# Fitting a nanobody to a Streptomyces metalloprotease

A tryptophan sits on a strand of our target, a matrixin family metalloprotease from an unclassified Streptomyces. An isoleucine and a leucine follow along the same strand, and loops carrying a glutamate, a proline and a cysteine add to the site. The binder facing it is a 120-residue nanobody. Every structure and outcome here comes from a predictive model, not a measurement, and real binding may differ.

Target sequence: MYDDARRHAIAAWSGRGLRKIRFPEDDAARIADLEWADVNRTDGEWRNVGGAWIGLPGTDTLALNSAYVGRGKKHGNKADRRQIAAHELGHALGFCHKDPARGGPTLMAPRLRDGAANGWPTARDRRNYKALWG

Starting nanobody: EVQLVESGGGLVQAGGSLRLSCAASGFTIRHYTLTWYRQAPGKEREWVAAIDSFGIIKYADSVKGRFTISRDNSKNTVYLQMNSLKPEDTAVYYCNVERRDYDRPDENYWGQGTQVTVSS

Predicted structure:
């Protein structure tokens, strides 16, 4: 079940120092409408993709891919799902991938194993949030 | 040089159909989000249909069920099939190509537009 990962991602990006962007359940947000999707794909651009941010006009879609994060899959545990979901929400907030070797730990590392394993924004992520959102 | 050239616009009676094309040159559209926008006189530009590199499609509520966006990466072209046209669909239609890359800054390109006029 991916509801836990989705709620975690919202909580992660709603913490101390991260109050500029709100995620109301039914109300308008400062970013485009946010939709969550479940997919189960291994074809084309989905190959080796556990989660995706799909930025379309008026709506950002955050997808979790059961082919890689589903029950019984390598990344099908709670911690990995949380980390992936929070990472993809970071893309919706405007953050590109960051190299942890060049600037320290970050939720936005390209590879899951190199990122913030607890699924929470790091000090670097909070600084980047403040730089982008004020 | 990057270019987007829209075609297929024109005058059509209400209930009719048109197929818009947007041909890209100077880059390949495979990894881009492709969006059709329209702008009626005195109104703000609005998106109507979008398709991303994963093949995920969205339509504005006002065109859902009547318009179909598609892409053909081999022809470097995006299409908008417009059926059951209404006078309210009268606008200049613009092709937009955007790359929202995980690793680098966004790219954003616009065509010059094609006029669609739907008469009663």
């Amino acid at each position: 079940m991916y509801d836990d990962a989705r709620r975690h991602a919202i909580a992660a990006w709603s913490g101390r120092g991260l109050r500029k962007i709100r995620f109301p359940e039914d109300d308008a947000a400062r970013i485009a409408d946010l939709e969550w999707a479940d997919v189960n794909r291994t074809d084309g651009e989905w190959r080796n993709v556990g989660g995706a941010w799909i930025g379309l006009p008026g709506t950002d879609t955050l997808a979790l891919n059961s082919a890689y994060v589903g029950r019984g899959k390598k990344h099908g545990n709670k911690a990995d799902r949380r980390q992936i979901a929070a990472h993809e929400l970071g893309h919706a907030l405007g953050f590109c991938h960051k190299d942890p070797a060049r600037g320290g730990p970050t939720l936005m590392a390209p590879r899951l194993r190199d990122g913030a394993a607890n699924g929470w924004p790091t000090a670097r992520d909070r600084r980047n949030y403040k730089a982008l959102w004020g | 040089e990057v270019q987007l050239v829209e075609s297929g616009g024109g005058l059509v009676q209400a209930g009719g159909s048109l197929r818009l094309s947007c041909a890209a040159s100077g880059f390949t559209i495979r990894h881009y989000t492709l969006t059709w926008y329209r702008q009626a006189p005195g109104k703000e530009r609005e998106w109507v249909a979008a398709i991303d590199s994963f093949g995920i499609i969205k339509y504005a509520d006002s065109v859902k069920g009547r318009f179909t966006i598609s892409r053909d990466n081999s022809k470097n072209t995006v299409y908008l099939q417009m059926n059951s046209l209404k006078p309210e669909d009268t606008a200049v239609y613009y092709c937009n190509v955007e790359r929202r890359d995980y690793d680098r800054p966004d790219e954003n390109y616009w065509g010059q537009g094609t006029q669609v006029t739907v008469s009663s």

Numbering runs sequentially along each chain, with no antibody scheme applied. At the start, the binder's CDR2 loop lies against the target's Ile54 and Leu56, and its framework Trp47 rests on target Pro57. Arg30 in CDR1 forms a salt bridge with target Glu45, while Arg100 in CDR3 leans on that target tryptophan, Trp53.

## 1. D101S

Would D101S make the predicted binding worse or better? Worse. The binder's Asp101, in CDR3, only grazes target Cys96, yet with serine there the model cannot place the nanobody with confidence. So faint a contact does not explain the loss. The starting design stays.

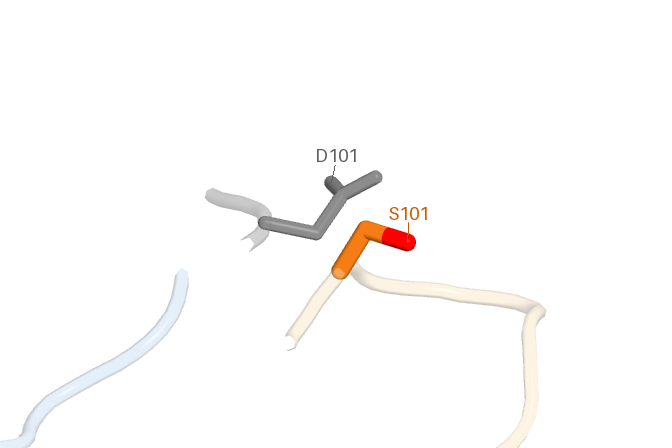
D101S laid onto the earlier design's pose, with the old side chain gray and the new one orange; target residues, blue in other close-ups, are too distant to be drawn. Here and below, any dashes link polar atoms that lie close in one sampled model; the text counts only contacts that most of the models share.

## 2. T35S

Is the T35S variant worth pursuing? No, it is predicted to bind worse. Thr35, at the end of the binder's CDR1, lightly touches target Pro57, and the serine variant has no reliable docked position. Serine keeps the hydroxyl but lacks a methyl group, which may help support the nanobody's binding face.

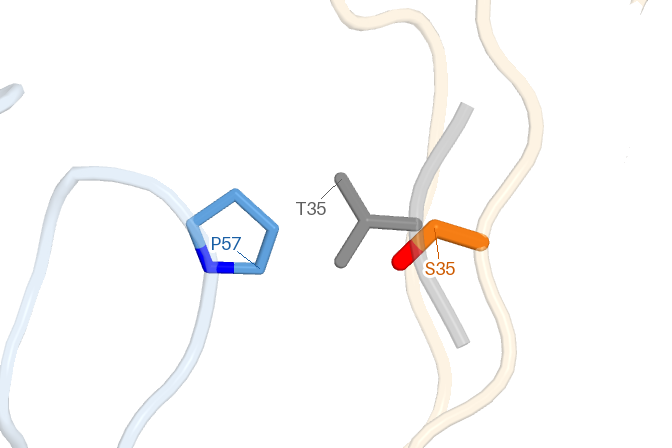
T35S beside the target's Pro57.

## 3. I56W

What happens if we introduce I56W? Predicted binding increases. In CDR2, the binder's Ile56 rests against target Ile54 and Leu56. Tryptophan keeps both partners and also reaches the target's Ala37, Val39 and Thr61, although binder Lys58 loses its contact with target Leu56.

The broad ring probably covers this largely nonpolar strand surface more fully than isoleucine can. I56W is carried forward.

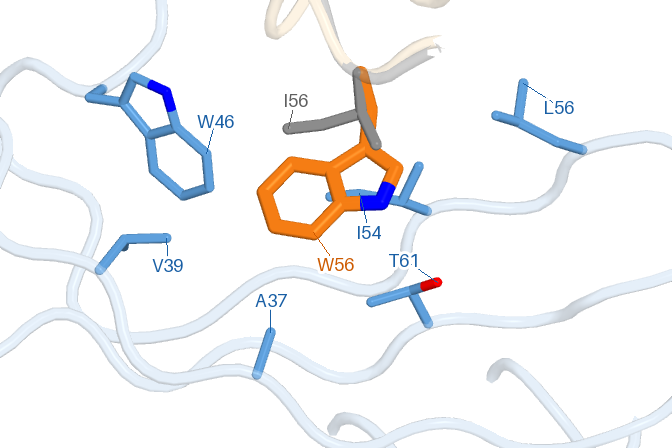
I56W with target Ala37, Val39, Trp46, Ile54, Leu56 and Thr61.

## 4. S53R

Does S53R improve on the best design so far? Yes, it is modelled as the better binder. Ser53 in CDR2 hardly reaches target Glu45, whereas the long, positively charged arginine forms a salt bridge with it, a plausible source of the gain.

Elsewhere, binder Lys58 regains target Leu56, while binder Tyr102 leaves target Trp53 and binder Asp103 loses a hydrogen bond to target His97. S53R is kept alongside I56W.

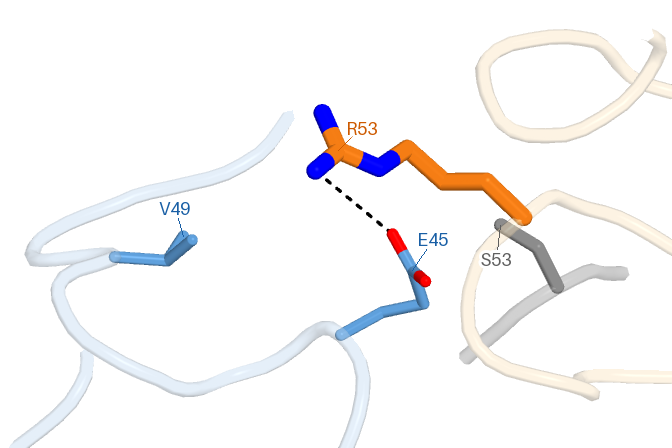
S53R with the target's Glu45 and Val49.

## 5. R53V

Would R53V weaken or strengthen the modelled binding? It weakens it, so arginine stays. Valine gives up the salt bridge and only brushes target Glu45, presumably because a short, nonpolar side chain offers a carboxylate little.

The binder's Lys58 also loses hydrogen bonds to target Pro57 and Thr59. New contacts from binder Asp52 and Tyr102 apparently do not compensate.

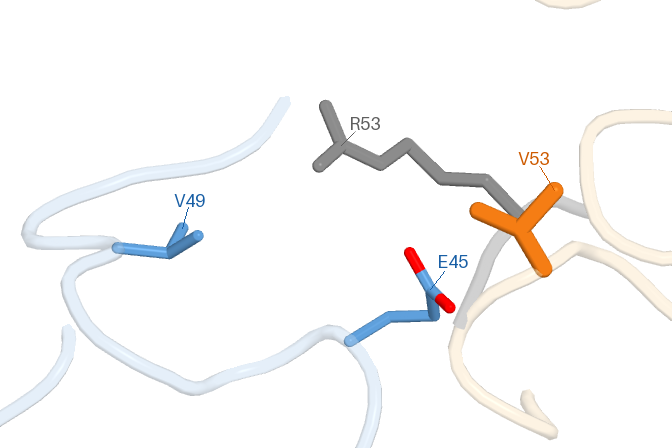
R53V near target Glu45 and Val49.

## 6. F54L

Is F54L worth taking further? Not for binding, which is predicted to be about unchanged. Phe54 in CDR2 nestles among the target's Glu45, Trp46, Ala52 and Ile54. Leucine keeps all but Ala52 and adds a backbone hydrogen bond to target Trp46, while binder Arg53 loses its salt bridge.

A sizeable hydrophobic side chain seems sufficient here, even without a ring. Phenylalanine is retained.

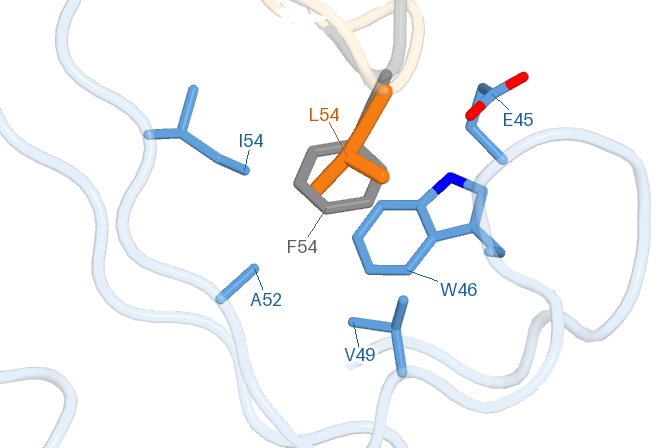
F54L among target Glu45, Trp46, Val49, Ala52 and Ile54.

## 7. Y102R

What does Y102R do to binding? In the prediction, it stays put. The binder's Tyr102 lies against Leu132 in a target helix. Arginine instead settles against target His97 and makes a backbone-to-backbone hydrogen bond with it. This looks like an even trade for CDR3, and the mutation is not adopted.

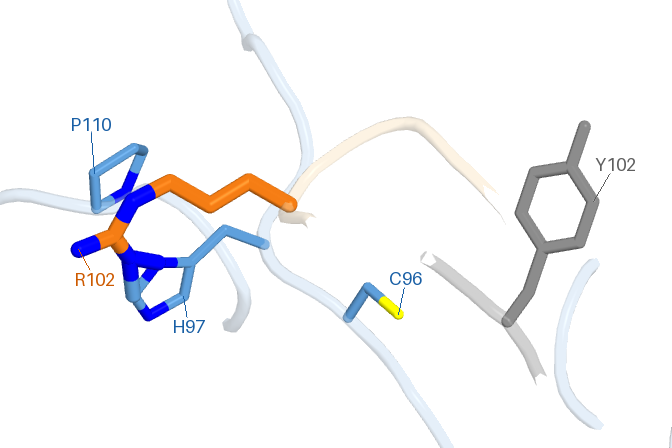
Y102R with target Cys96, His97 and Pro110, the old binder laid onto the new pose.

## 8. D52I

Is the D52I version a better binder than the best design so far? No, it is predicted to be far poorer. Asp52 in CDR2 contacts target Ile54, so a hydrophobic replacement might seem a natural match, but the model finds no convincing arrangement of the complex. The aspartate's polar end may help shape CDR2, or isoleucine's branch near the backbone may crowd the loop.

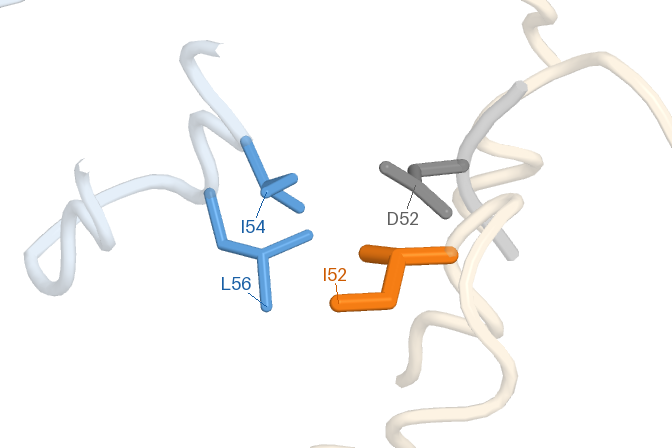
D52I beside the target's Ile54 and Leu56.

## 9. I57P

Would I57P help or hurt? It hurts the predicted binding. The binder's Ile57 only skims target Leu56, and proline makes no consistent target contact. With so little contact to lose, the likelier cause is structural: proline restricts the backbone and removes an amide hydrogen between binder Trp56 and Lys58, both of which touch the target.

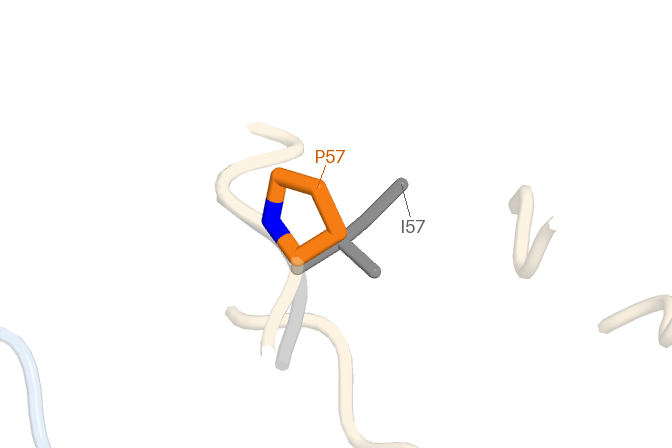
I57P, with no target residue near enough to be drawn.

## 10. R30S, R53S, G55E and W56F

Is a variant combining R30S, R53S, G55E and W56F worth pursuing? No, it is expected to bind worse. Both salt bridges to target Glu45 disappear, leaving serines that scarcely reach it, though binder His31 picks up a hydrogen bond there. The binder's new Glu55 grazes target Arg41, where glycine had no steady partner.

Binder Phe56 keeps the tryptophan's current contacts with target Trp46, Ile54 and Thr61, and adds Ala37 and Val39. That makes the loosened hold on Glu45 the likelier culprit, but the four mutations are not separated here.

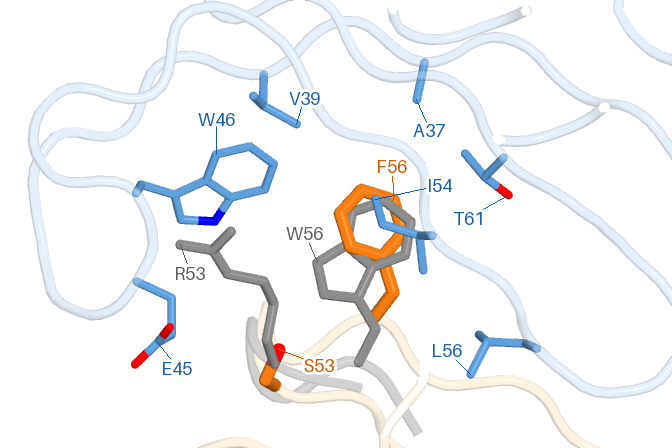
W56F and R53S with target Ala37, Val39, Glu45, Trp46, Ile54, Leu56 and Thr61.

## 11. D101N

If we introduce D101N, what happens? Computed binding holds steady, and aspartate stays. Either side chain at this CDR3 position just brushes the target's Gly94 and Cys96. Since neutral asparagine is tolerated and the smaller serine is not, size or hydrogen-bonding geometry may matter more here than negative charge.

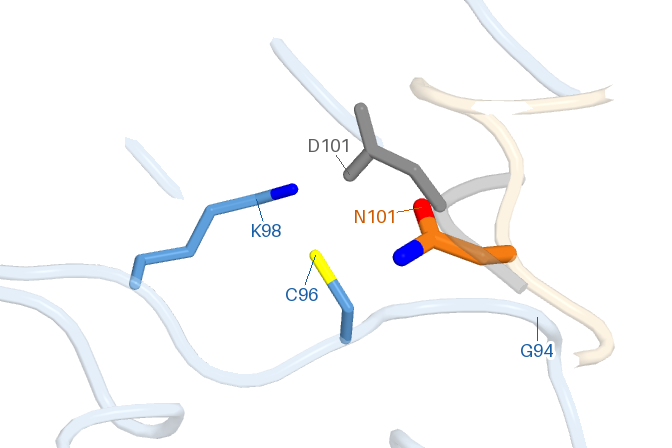
D101N near target Gly94, Cys96 and Lys98.

## 12. R53Y, I57G, R100K and D101K

Do R53Y, I57G, R100K and D101K together beat the best design so far? No, predicted binding is far poorer, and the nanobody's placement becomes uncertain.

Before the change, binder Arg53 pairs with target Glu45, and binder Arg100 lies on target Trp53 while hydrogen bonding to the backbone of target His91. The binder's Ile57 and Asp101 make only glancing contacts. Losing two arginines, loosening CDR2 with glycine and reversing a CDR3 charge could each contribute.

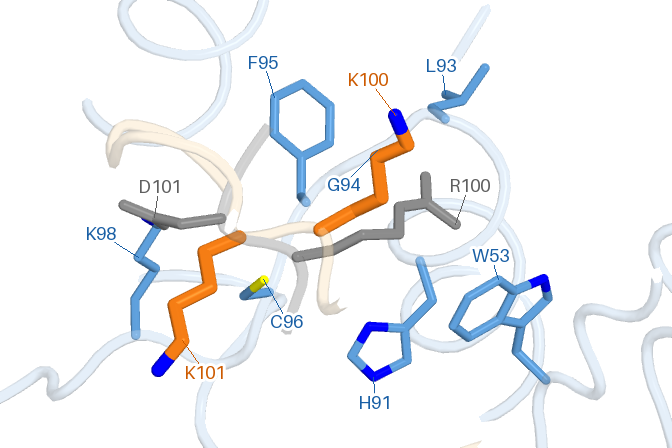
R100K and D101K laid onto the earlier design's pose, with target residues including Trp53, His91, Gly94, Cys96 and Lys98.

## 13. T33L, D52E, D101E and Y102K

Would T33L, D52E, D101E and Y102K together make the binder worse or better? Better, the model predicts, and all four are carried forward.

Where binder Asp101 only brushes the surface, Glu101 sits against target Trp53, Gly94, Phe95 and Cys96. Binder Glu52 keeps target Ile54 and adds Leu56. Binder Lys102 retains the tyrosine's contact with target Leu132, and both it and binder Asp103 gain backbone-to-backbone hydrogen bonds with target Gly94. Binder Arg100 gains a hydrogen bond to the backbone of target Leu56. In CDR1, Leu33 remains as marginal as threonine, grazing target Gly55 and Leu56.

Glutamate's extra carbon may provide reach while preserving polarity, but no single mutation can take the credit.

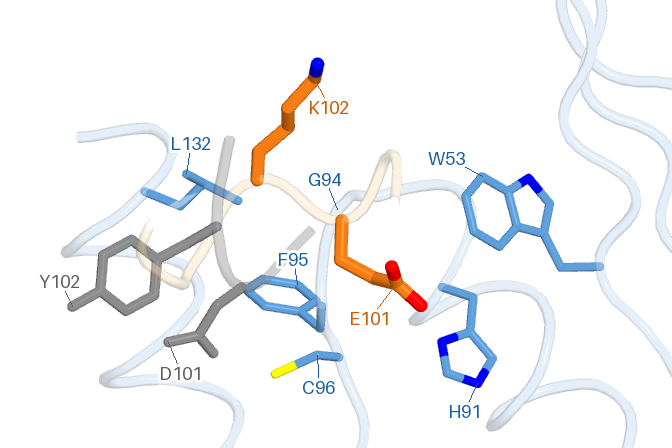
D101E and Y102K with target Trp53, His91, Gly94, Phe95, Cys96 and Leu132, the old binder laid onto the new pose.

## 14. L33R

Is L33R worth following up? No, its modelled binding is worse. Unlike the barely engaged leucine, arginine presses against target Gly55 and hydrogen bonds to its backbone. However, binder Arg100 loses its bond to target Leu56, and binder Glu101 comes away from target Trp53. The long, charged CDR1 side chain may be gaining its contact at CDR3's expense.

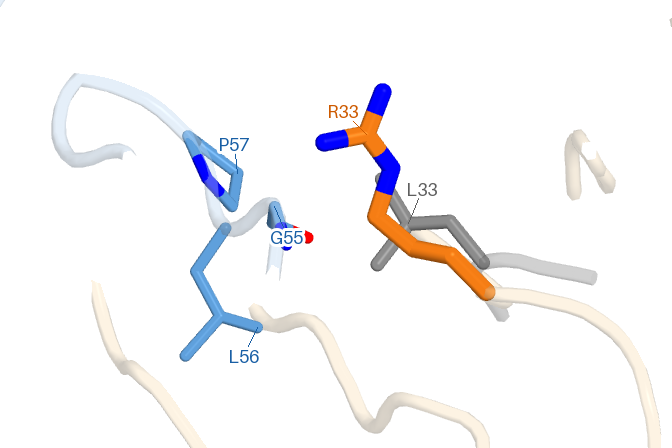
L33R beside the target's Gly55, Leu56 and Pro57.

## 15. R30L

What should we expect from R30L? Predicted binding stays about level. Leucine at this CDR1 position still lies against target Glu45 but cannot form the arginine's salt bridge. That bridge appears dispensable, perhaps because binder Arg53 pairs with the same glutamate. With nothing gained, Arg30 remains.

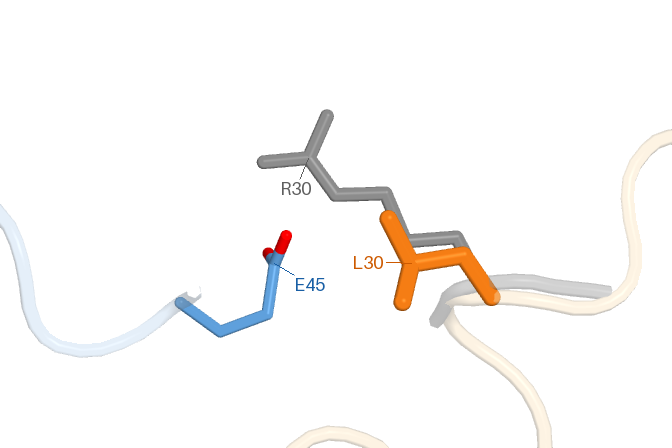
R30L next to target Glu45.

## 16. R53Q

Is the R53Q version better than the best design so far? No, the two are predicted to be on par, and arginine is kept. Glutamine stays against target Glu45, replacing the salt bridge with a hydrogen bond. Set beside serine and valine, this suggests that binder position 53 needs length and a hydrogen-bond donor more than a full charge.

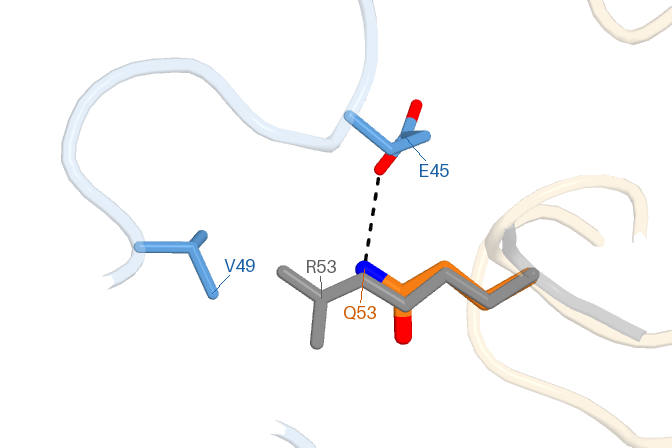
R53Q with target Glu45 and Val49.

## 17. R30Y, F54N, W56K and D103V

Would R30Y, F54N, W56K and D103V lower or raise predicted binding? They lower it sharply, leaving no trustworthy model of the complex.

Binder Arg30 can no longer pair with target Glu45, and the two CDR2 rings covering target Ile54 become polar side chains. Valine replaces binder Asp103, which contacts target Phe95 and Leu132, hydrogen bonds with the target backbone at Gly94 and Cys96, and forms a salt bridge with target Lys98. Disturbing all three loops at once is probably too much, though each mutation's share is unknown.

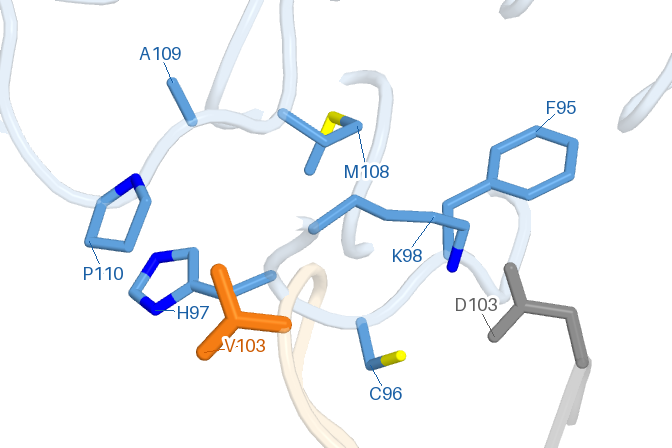
D103V laid onto the earlier design's pose, with target residues including Phe95, Cys96, His97 and Lys98.

## 18. W56Y

What happens when we make W56Y? Modelled binding is about the same, so tryptophan stays. In this design, binder Trp56 touches target Ile54 and Thr61, while tyrosine touches target Ile54 and Trp46. Binder Glu101 gains a hydrogen bond to target His91 as binder Lys58 loses one to target Thr59. Either aromatic ring seems able to cover this patch.

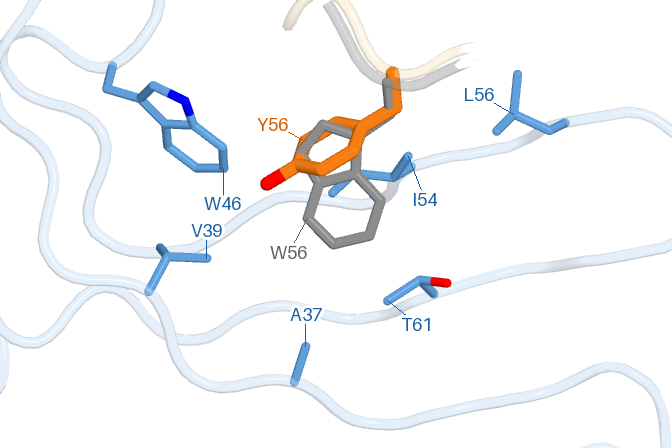
W56Y with target Ala37, Val39, Trp46, Ile54, Leu56 and Thr61.

## What this target wants from a binder

The best design overall is variant 13, which carries T33L, D52E, S53R, I56W, D101E and Y102K. It is predicted to bind far better than the starting nanobody, with moderate confidence in the modelled interface.

Final sequence: EVQLVESGGGLVQAGGSLRLSCAASGFTIRHYLLTWYRQAPGKEREWVAAIERFGWIKYADSVKGRFTISRDNSKNTVYLQMNSLKPEDTAVYYCNVERREKDRPDENYWGQGTQVTVSS

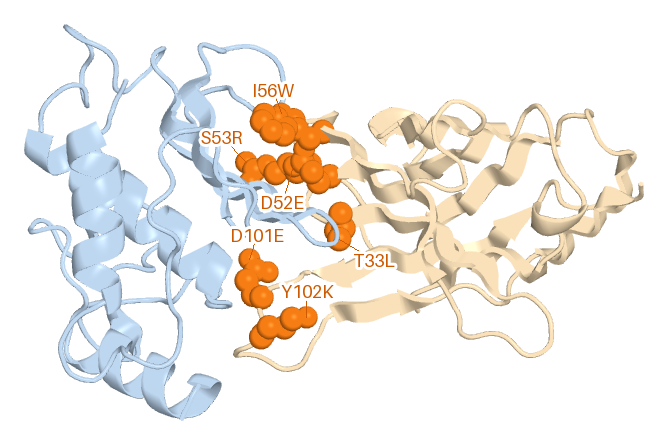
The whole final complex, with the target pale blue, the binder pale orange and the side chains that differ from the start as orange spheres.

The predictions favor a CDR2 that covers the target's strand around Ile54. That means an aromatic ring at binder position 56, either tryptophan or tyrosine, and a large hydrophobic residue at 54, either phenylalanine or leucine. At binder position 53, they favor a long hydrogen-bond donor such as arginine or glutamine to meet target Glu45. With Arg53 present, a second salt bridge from position 30 appears optional. The binder's Trp47, Ala50 and Lys58 gather around target Pro57, though no variant tests them.

In CDR3, the favored arrangement puts Arg100 and Glu101 on target Trp53, the backbones of Lys102 and Asp103 against target Gly94, and the Asp103 side chain beside target Lys98. Support for Glu52, Glu101 and Lys102 comes only as a package with Leu33.

The models argue against isoleucine at binder position 52, short side chains at 53, proline at 57 and serine at 35 or 101, and they give reason for caution about replacing both CDR2 rings with polar residues. They also disfavor arginine at 33, whose new hydrogen bond comes with the loss of two CDR3 contacts.